# Designing a minibinder against a RidA family protein

The target is a RidA family protein from Actinomycetes.

Target sequence: MTDQILTYATAPHPYTPAVAAGDLVFVSGRLGVKDGKFVDGGAAAEAKQALDNAERELASFGLDLTHLVKATIFLADIEDLQPVNQVYMAAVPEPRPARSCVAVAELPFGGLVEIELIASRTKQG

Starting binder sequence: QLPTLKEVKEIVKSNVKLAKKYRKKRGTSEKTIIANAAMFLEYMFGVKDRDKVKKLAKEFYKQ

This is the structural model for those sequences.
């Protein structure tokens, strides 16, 4: 019977999903996770979902992807740059934010893409 | 929101399946895939039963 009962930690996450500091809103790196699972479809699908997740956080501040001033994209594999760019350009309207995109040794939990965003409450679209 | 045991199994299965599909070719080991599944459940959902999750992940990895 105890083998059928899971033990849960109740400690909070080590980060805040988004933090406002004056005019700027910093969104924690988001993974391509939906309903507790990584989405299927590879890095492009994970990038799309990560942007959707970050956009949801921005919405709680009354902001959206038009307010972005910086995007940082972390890739598990630099060869995914082109398909991720296609998703990013479709989702993020011009004028687009400043951007870094790099490949890293590992992403948390075996993720393929992580996206970190900074938005400005006063940016003109 | 705390997942049920059934949901934990589905999440572990999905995590392992996707890791095999997209990460194995890059040299990610079975051990790393199993560890990632356990870390994911603990970090995202607070599931403390690492050995149980690793056992599930190992079973799904063999499929």
């Amino acid at each position: 019977m105890t083998d059928q009962i899971l033990t849960y930690a109740t400690a909070p996450h080590p980060y805040t999903p988004a933090v406002a500091a004056g005019d700027l809103v910093f969104v924690s790196g988001r993974l391509g996770v939906k309903d507790g699972k990584f989405v299927d479809g590879g890095a492009a699908a994970e990038a799309k979902q990560a942007l959707d997740n970050a956009e949801r956080e921005l919405a709680s501040f009354g902001l959206d992807l038009t307010h972005l001033v910086k995007a940082t994209i972390f890739l598990a594999d630099i060869e995914d740059l082109q398909p991720v760019n296609q998703v990013y350009m479709a989702a993020v309207p011009e004028p687009r934010p400043a951007r870094s995109c790099v490949a890293v040794a590992e992403l948390p939990f075996g993720g393929l893409v992580e996206i970190e965003l900074i938005a400005s409450r006063t940016k003109q679209g | 929101q705390l997942p049920t045991l059934k949901e934990v199994k589905e999440i572990v299965k999905s995590n392992v399946k996707l890791a095999k599909k997209y990460r194995k070719k890059r040299g990610t080991s079975e051990k790393t895939i199993i560890a990632n599944a356990a870390m994911f459940l603990e970090y995202m959902f607070g599931v403390k039963d690492r050995d149980k999750v690793k056992k599930l992940a190992k079973e799904f990895y063999k499929q």

Every structure and change in binding described here is a computer prediction, with no laboratory measurement behind it.

1. What happens when the binder takes E10D, R23L and Y43N together? Result: the trio is predicted to be damaging. In the starting binder, R23 on helix 1 forms a salt bridge with target E106 and touches L112, while Y43 on helix 2 rests against target P14, Y15 and F109. The variant cannot be placed reliably, so its contacts are unknown, but losing that charge and that ring are plausible costs.

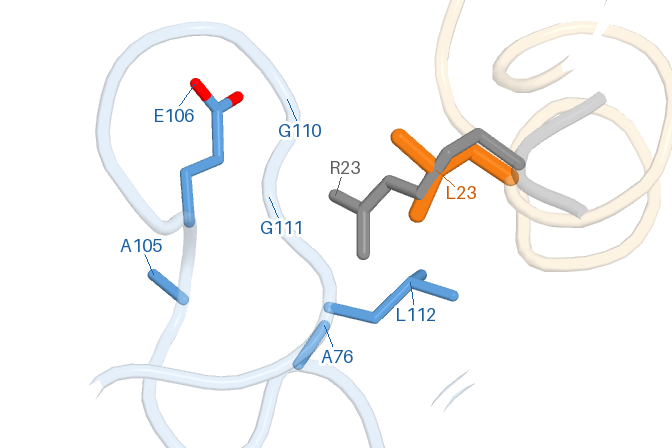
R23L near target E106, G110 and L112, with the old side chain in gray, the new one in orange and target residues in blue. These views use one predicted model apiece and draw its polar contacts as dashes; the description keeps to bonds found in a majority of the models.

2. How does the starting binder respond to M39A, M44E, K48E and D49N? Result: these swaps are predicted to be damaging. The binder's 48–49 loop keeps its backbone hydrogen bonds to target T7, and A39 still meets target F109. However, E48 stops leaning on T7, and binder F40 loses target F38. The new E44 only grazes target H13, perhaps leaving a charge poorly accommodated.

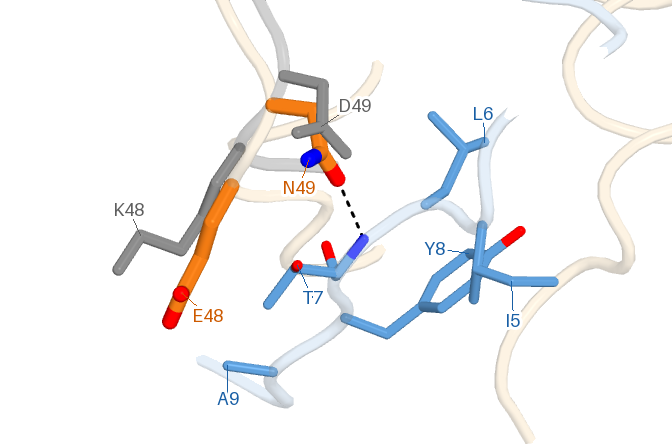
D49N and K48E beside target L6, T7, Y8 and A9.

3. What does T28K do by itself in the loop after helix 1? Result: the predicted effect is damaging. Threonine has no lasting contact, whereas lysine forms a salt bridge with target E106 and a hydrogen bond to the backbone of target A105. These look helpful, so the contacts do not explain the setback.

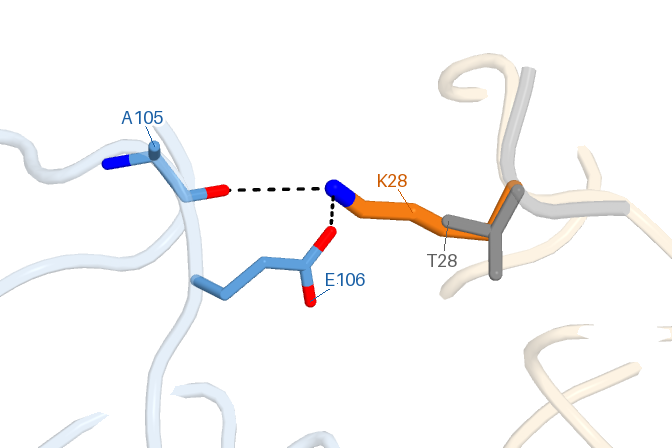
T28K with target A105 and E106.

4. What about M39V, Y43W and F45D, all in helix 2? Result: this set is predicted to be severely damaging. Binder M39 and Y43 originally lie against target F109, and F45 covers target G36. No dependable bound arrangement emerges for the variant. A branched valine, a bulkier ring or an acid replacing a nonpolar group could each spoil the fit.

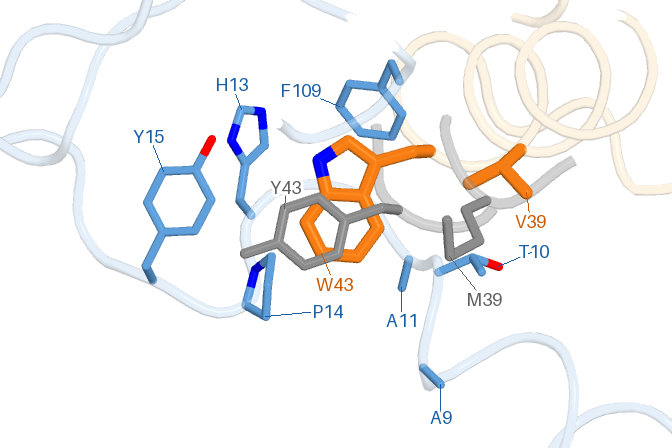
Y43W and M39V near target H13, P14, Y15 and F109.

5. How does L18V, a shorter side chain in helix 1, fare? Result: it is predicted to be advantageous, and this variant becomes the working design. Leucine touches target F38 and D40, while valine keeps only D40. Nearby, binder N15 gains hydrogen bonds to the target backbone at G36 and F38, and binder Y22 trades packing against L112 for D40. The smaller residue may let the helix settle more comfortably along this target loop.

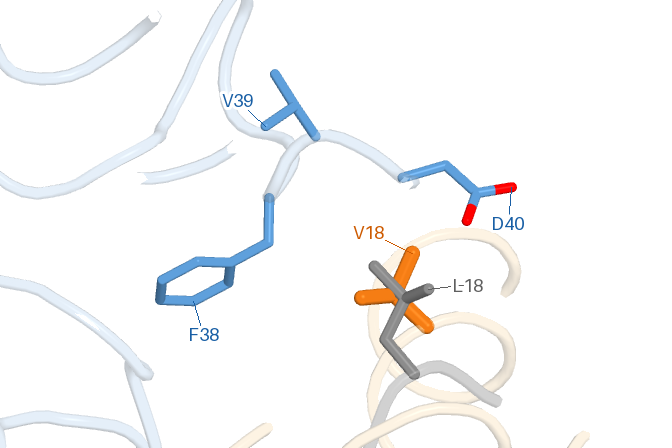
L18V beside target F38, V39 and D40.

6. What follows from adding E30K, F40L and Y43H in helix 2? Result: the combination is predicted to be highly damaging. Binder E30 has no stable target partner, but F40 contacts target V33, G36, F38 and F109, and Y43 shares F109. Shrinking both aromatics or reversing a charge could be responsible. The modelled complex is too uncertain to tell.

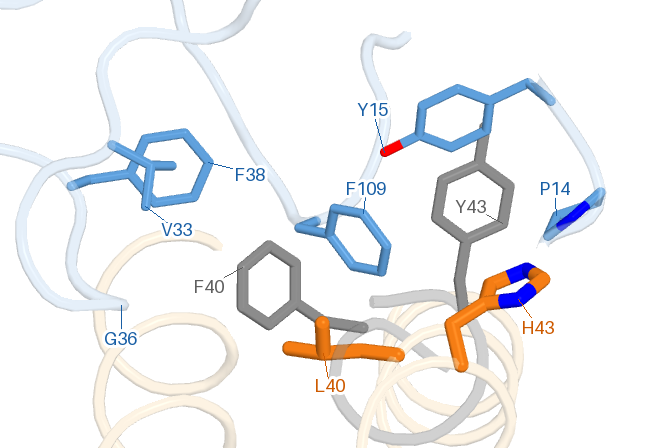
Y43H and F40L among target P14, Y15, V33, F38 and F109.

7. Does removing a charge from helix 1 with E10Q matter? Result: the swap is predicted to be tolerated, with essentially no change, and the working design keeps E10. Glutamate and glutamine both just brush target K37, so there is probably little attraction to lose.

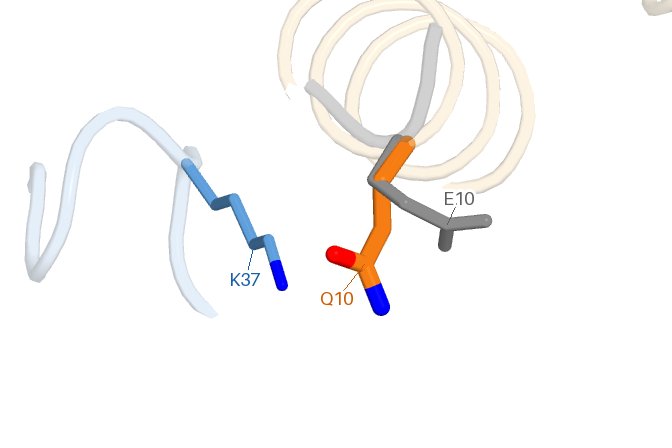
E10Q next to target K37.

8. How do L2I, M39A and F40L perform together? Result: they are predicted to be advantageous, and all join the working design. Binder I2 stays on target Y8 and A39 on target F109. Binder L40 holds target F38 and F109 but releases V33 and G36. Meanwhile, binder M44 reaches G36, Y43 gains a hydrogen bond to target Y15, and K52 meets target L6. Smaller side chains may allow repacking, though no swap can be credited individually.

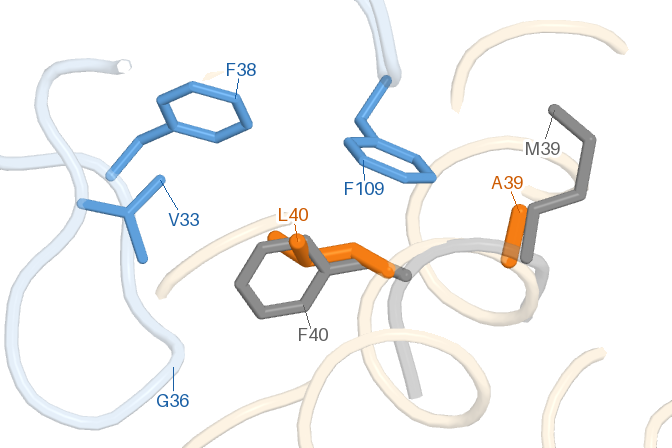
F40L and M39A facing target V33, G36, F38 and F109.

9. What if L40K puts a lysine in helix 2? Result: the prediction is that this is severely damaging. Leucine sits against the rings of target F38 and F109, and with lysine the binder finds no convincing placement. The likely reason is the cost of taking a charged group out of water and into a nonpolar patch.

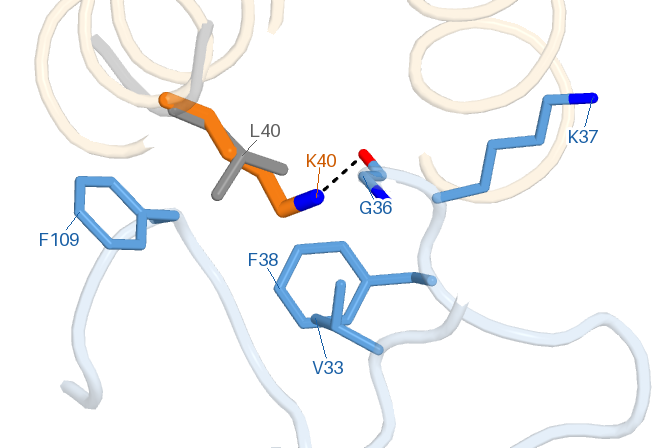
L40K near target V33, G36, F38 and F109.

10. Where do V18L, L40W and K48S lead? Result: together they are predicted to be strongly damaging. Binder L18 regains target F38, while W40 leaves F38, reaches target V33 and hydrogen-bonds to the G36 backbone. Binder S48 keeps hydrogen bonding to target T7 but gives up lysine's packing along T7, Y8 and A9. Binder Y22 also stops resting on target D40. Added bulk may undo the earlier repacking, although the loop swap could matter too.

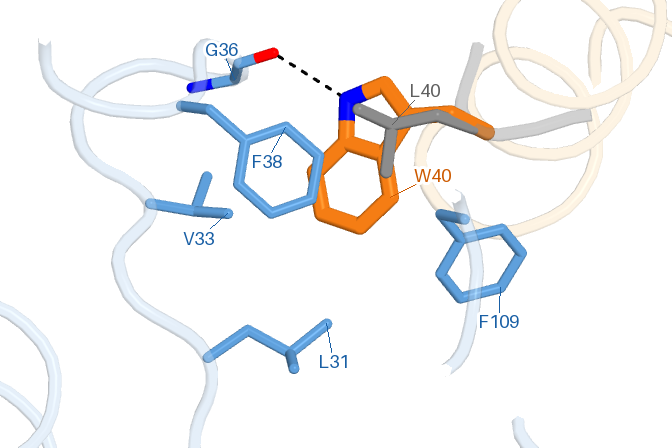
L40W among target L31, V33, G36, F38 and F109.

11. What is the effect of I2K, E10D and K24E? Result: the set is predicted to be advantageous and is carried forward. Binder K2 still lies against target Y8, and loop position 24 makes no sustained contact either way. Binder D10 forms a salt bridge with target K37, which glutamate merely skimmed. That is a tempting explanation, but this step does not isolate it.

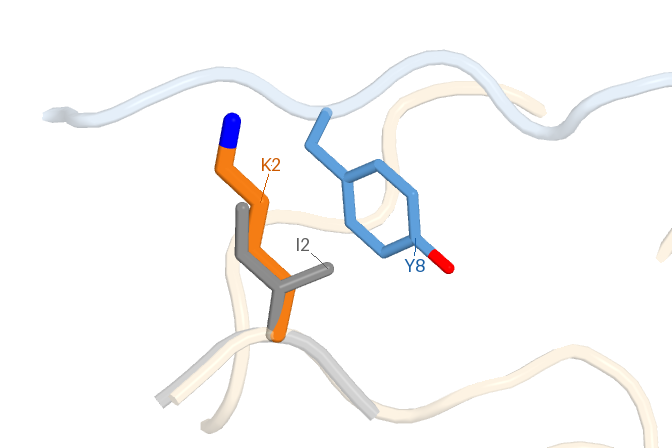
I2K against target Y8.

12. What does reversing one of those swaps, with K2I, reveal? Result: it is predicted to be tolerated, leaving things about level, so K2 stays. Either side chain rests on target Y8, presumably through its hydrocarbon portion. This suggests that the gain in step 11 owes more to E10D, K24E or both.

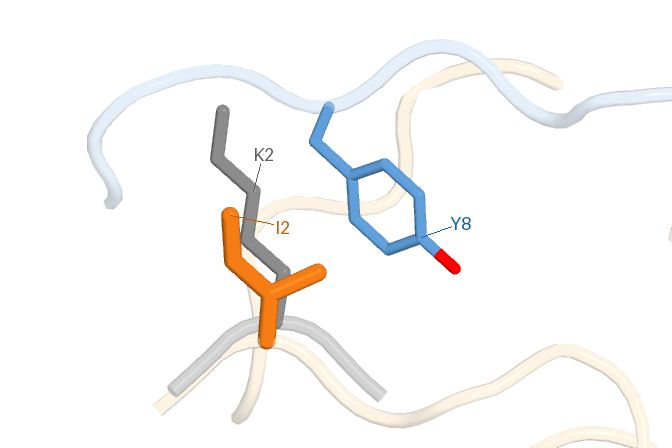
K2I beside target Y8.

13. How does helix 2 take N36T? Result: this swap is predicted to be damaging. Both residues touch target F109, but with threonine, binder Y22 loses its packing against target D40 and binder R23 parts from target L112. Threonine branches close to the backbone, which may shift how the helices sit.

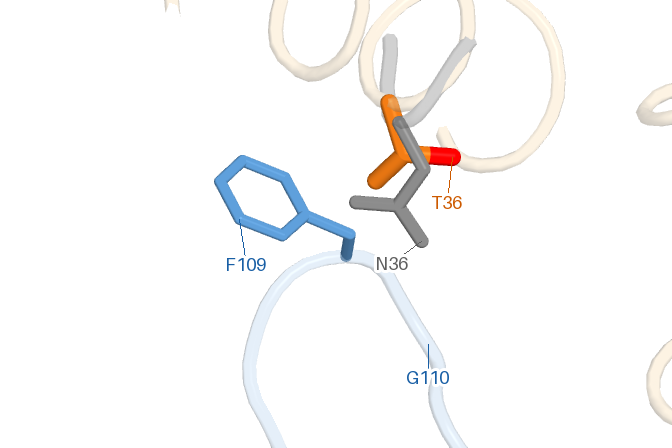
N36T near target F109 and G110.

14. What comes of D49Q in the loop after helix 2? Result: a damaging effect is predicted. Glutamine preserves aspartate's contacts with target L6 and T7 and adds a hydrogen bond to the T7 side chain. Neighboring binder K48 stops packing against T7, but the contacts offer no clear explanation.

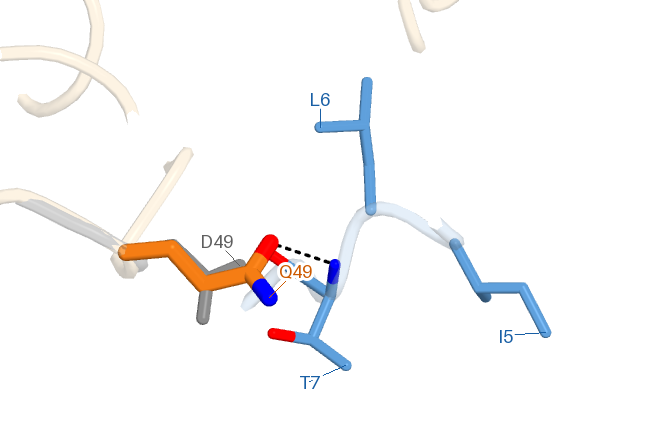
D49Q alongside target I5, L6 and T7.

15. What happens when K25P, T28K, Y43H and D49Q arrive together? Result: the combination is predicted to be advantageous and enters the working design. Binder H43 retains tyrosine's contacts with target Y15 and F109 and adds packing and a backbone hydrogen bond with target H13. Binder K28 pairs with target E106, Q49 hydrogen-bonds to target T7, and M44 settles on target V33 and G36. Binder P25 has no lasting contact but may stiffen its loop. T28K and D49Q each hurt alone, so their effects may depend on context, or the other swaps may outweigh them.

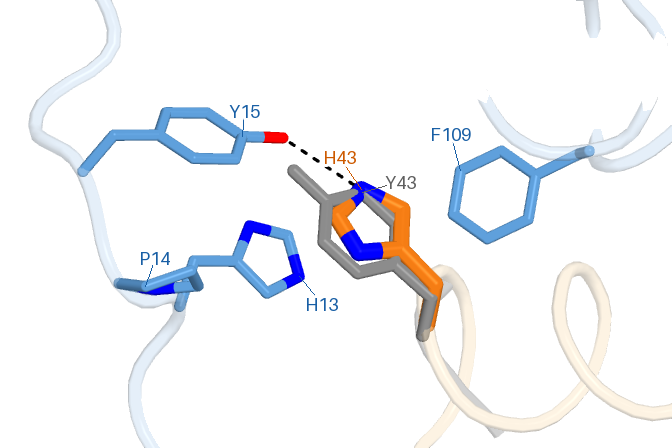
Y43H with target H13, P14, Y15 and F109.

16. How does the design handle K2N, D10E, K31E and K52L? Result: they are predicted to be tolerated, with no appreciable difference, and are not kept. Binder N2 remains on target Y8, E31 makes no regular contact, and L52 only grazes target L6. Binder E10 loses the salt bridge to target K37, suggesting that it is dispensable here or that another swap compensates.

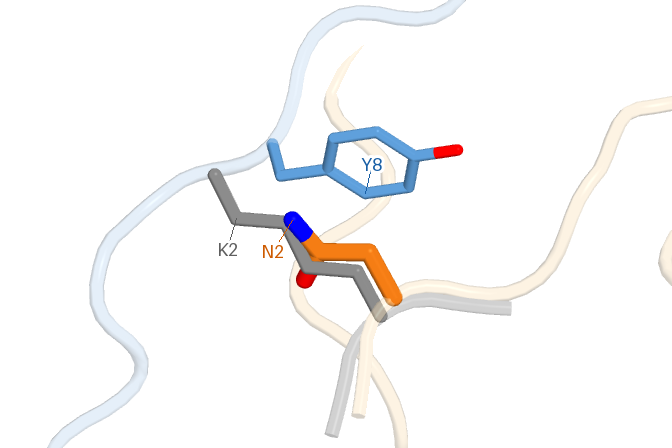
K2N next to target Y8.

The best design is the one from step 15, predicted to be far better than the starting binder. Relative to the start, it carries L2K, E10D, L18V, K24E, K25P, T28K, M39A, F40L, Y43H and D49Q.

Final binder sequence: QKPTLKEVKDIVKSNVKVAKKYREPRGKSEKTIIANAAALLEHMFGVKQRDKVKKLAKEFYKQ

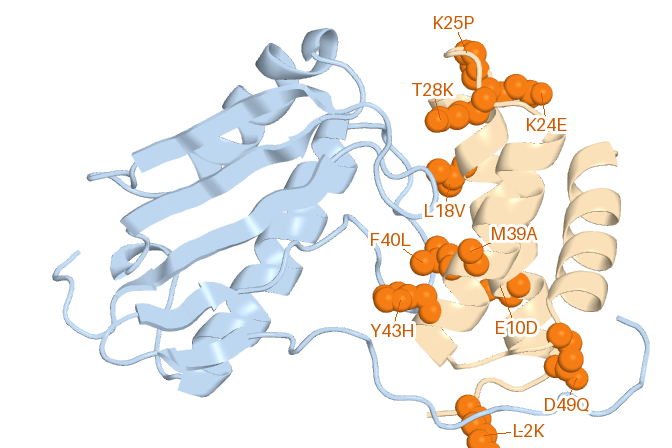
The whole final complex, with the target in pale blue, the binder in pale orange and side chains that differ from the start as orange spheres.

So what does this target want? Around target F109 and F38, the predictions favor a compact, uncharged face on helix 2: binder N36, A39 and L40, with M44 covering target V33 and G36. Position 43 suits tyrosine or, in the right company, histidine, rings that can also hydrogen-bond to target Y15. Avoid lysine at 40 and threonine at 36. Tryptophan at 40 or 43 is suspect, though it appears only alongside other swaps.

Along the target's G36–G42 loop, the predictions favor valine over leucine at binder position 18, with N15 and Y22 supplying hydrogen bonds and K21 pairing with target D40. Other charges are complementary in the final model: binder D10 meets target K37, while binder R23, R26 and K28 meet target E46, D80 and E106, respectively.

The target's L6–A9 stretch is held by binder P3, L5 and residues 46–49, partly through backbone hydrogen bonds, while binder position 2 accepts varied side chains. Throughout, the predictions favor side chains that fit together, and an extra salt bridge or hydrogen bond alone is no guarantee of improvement.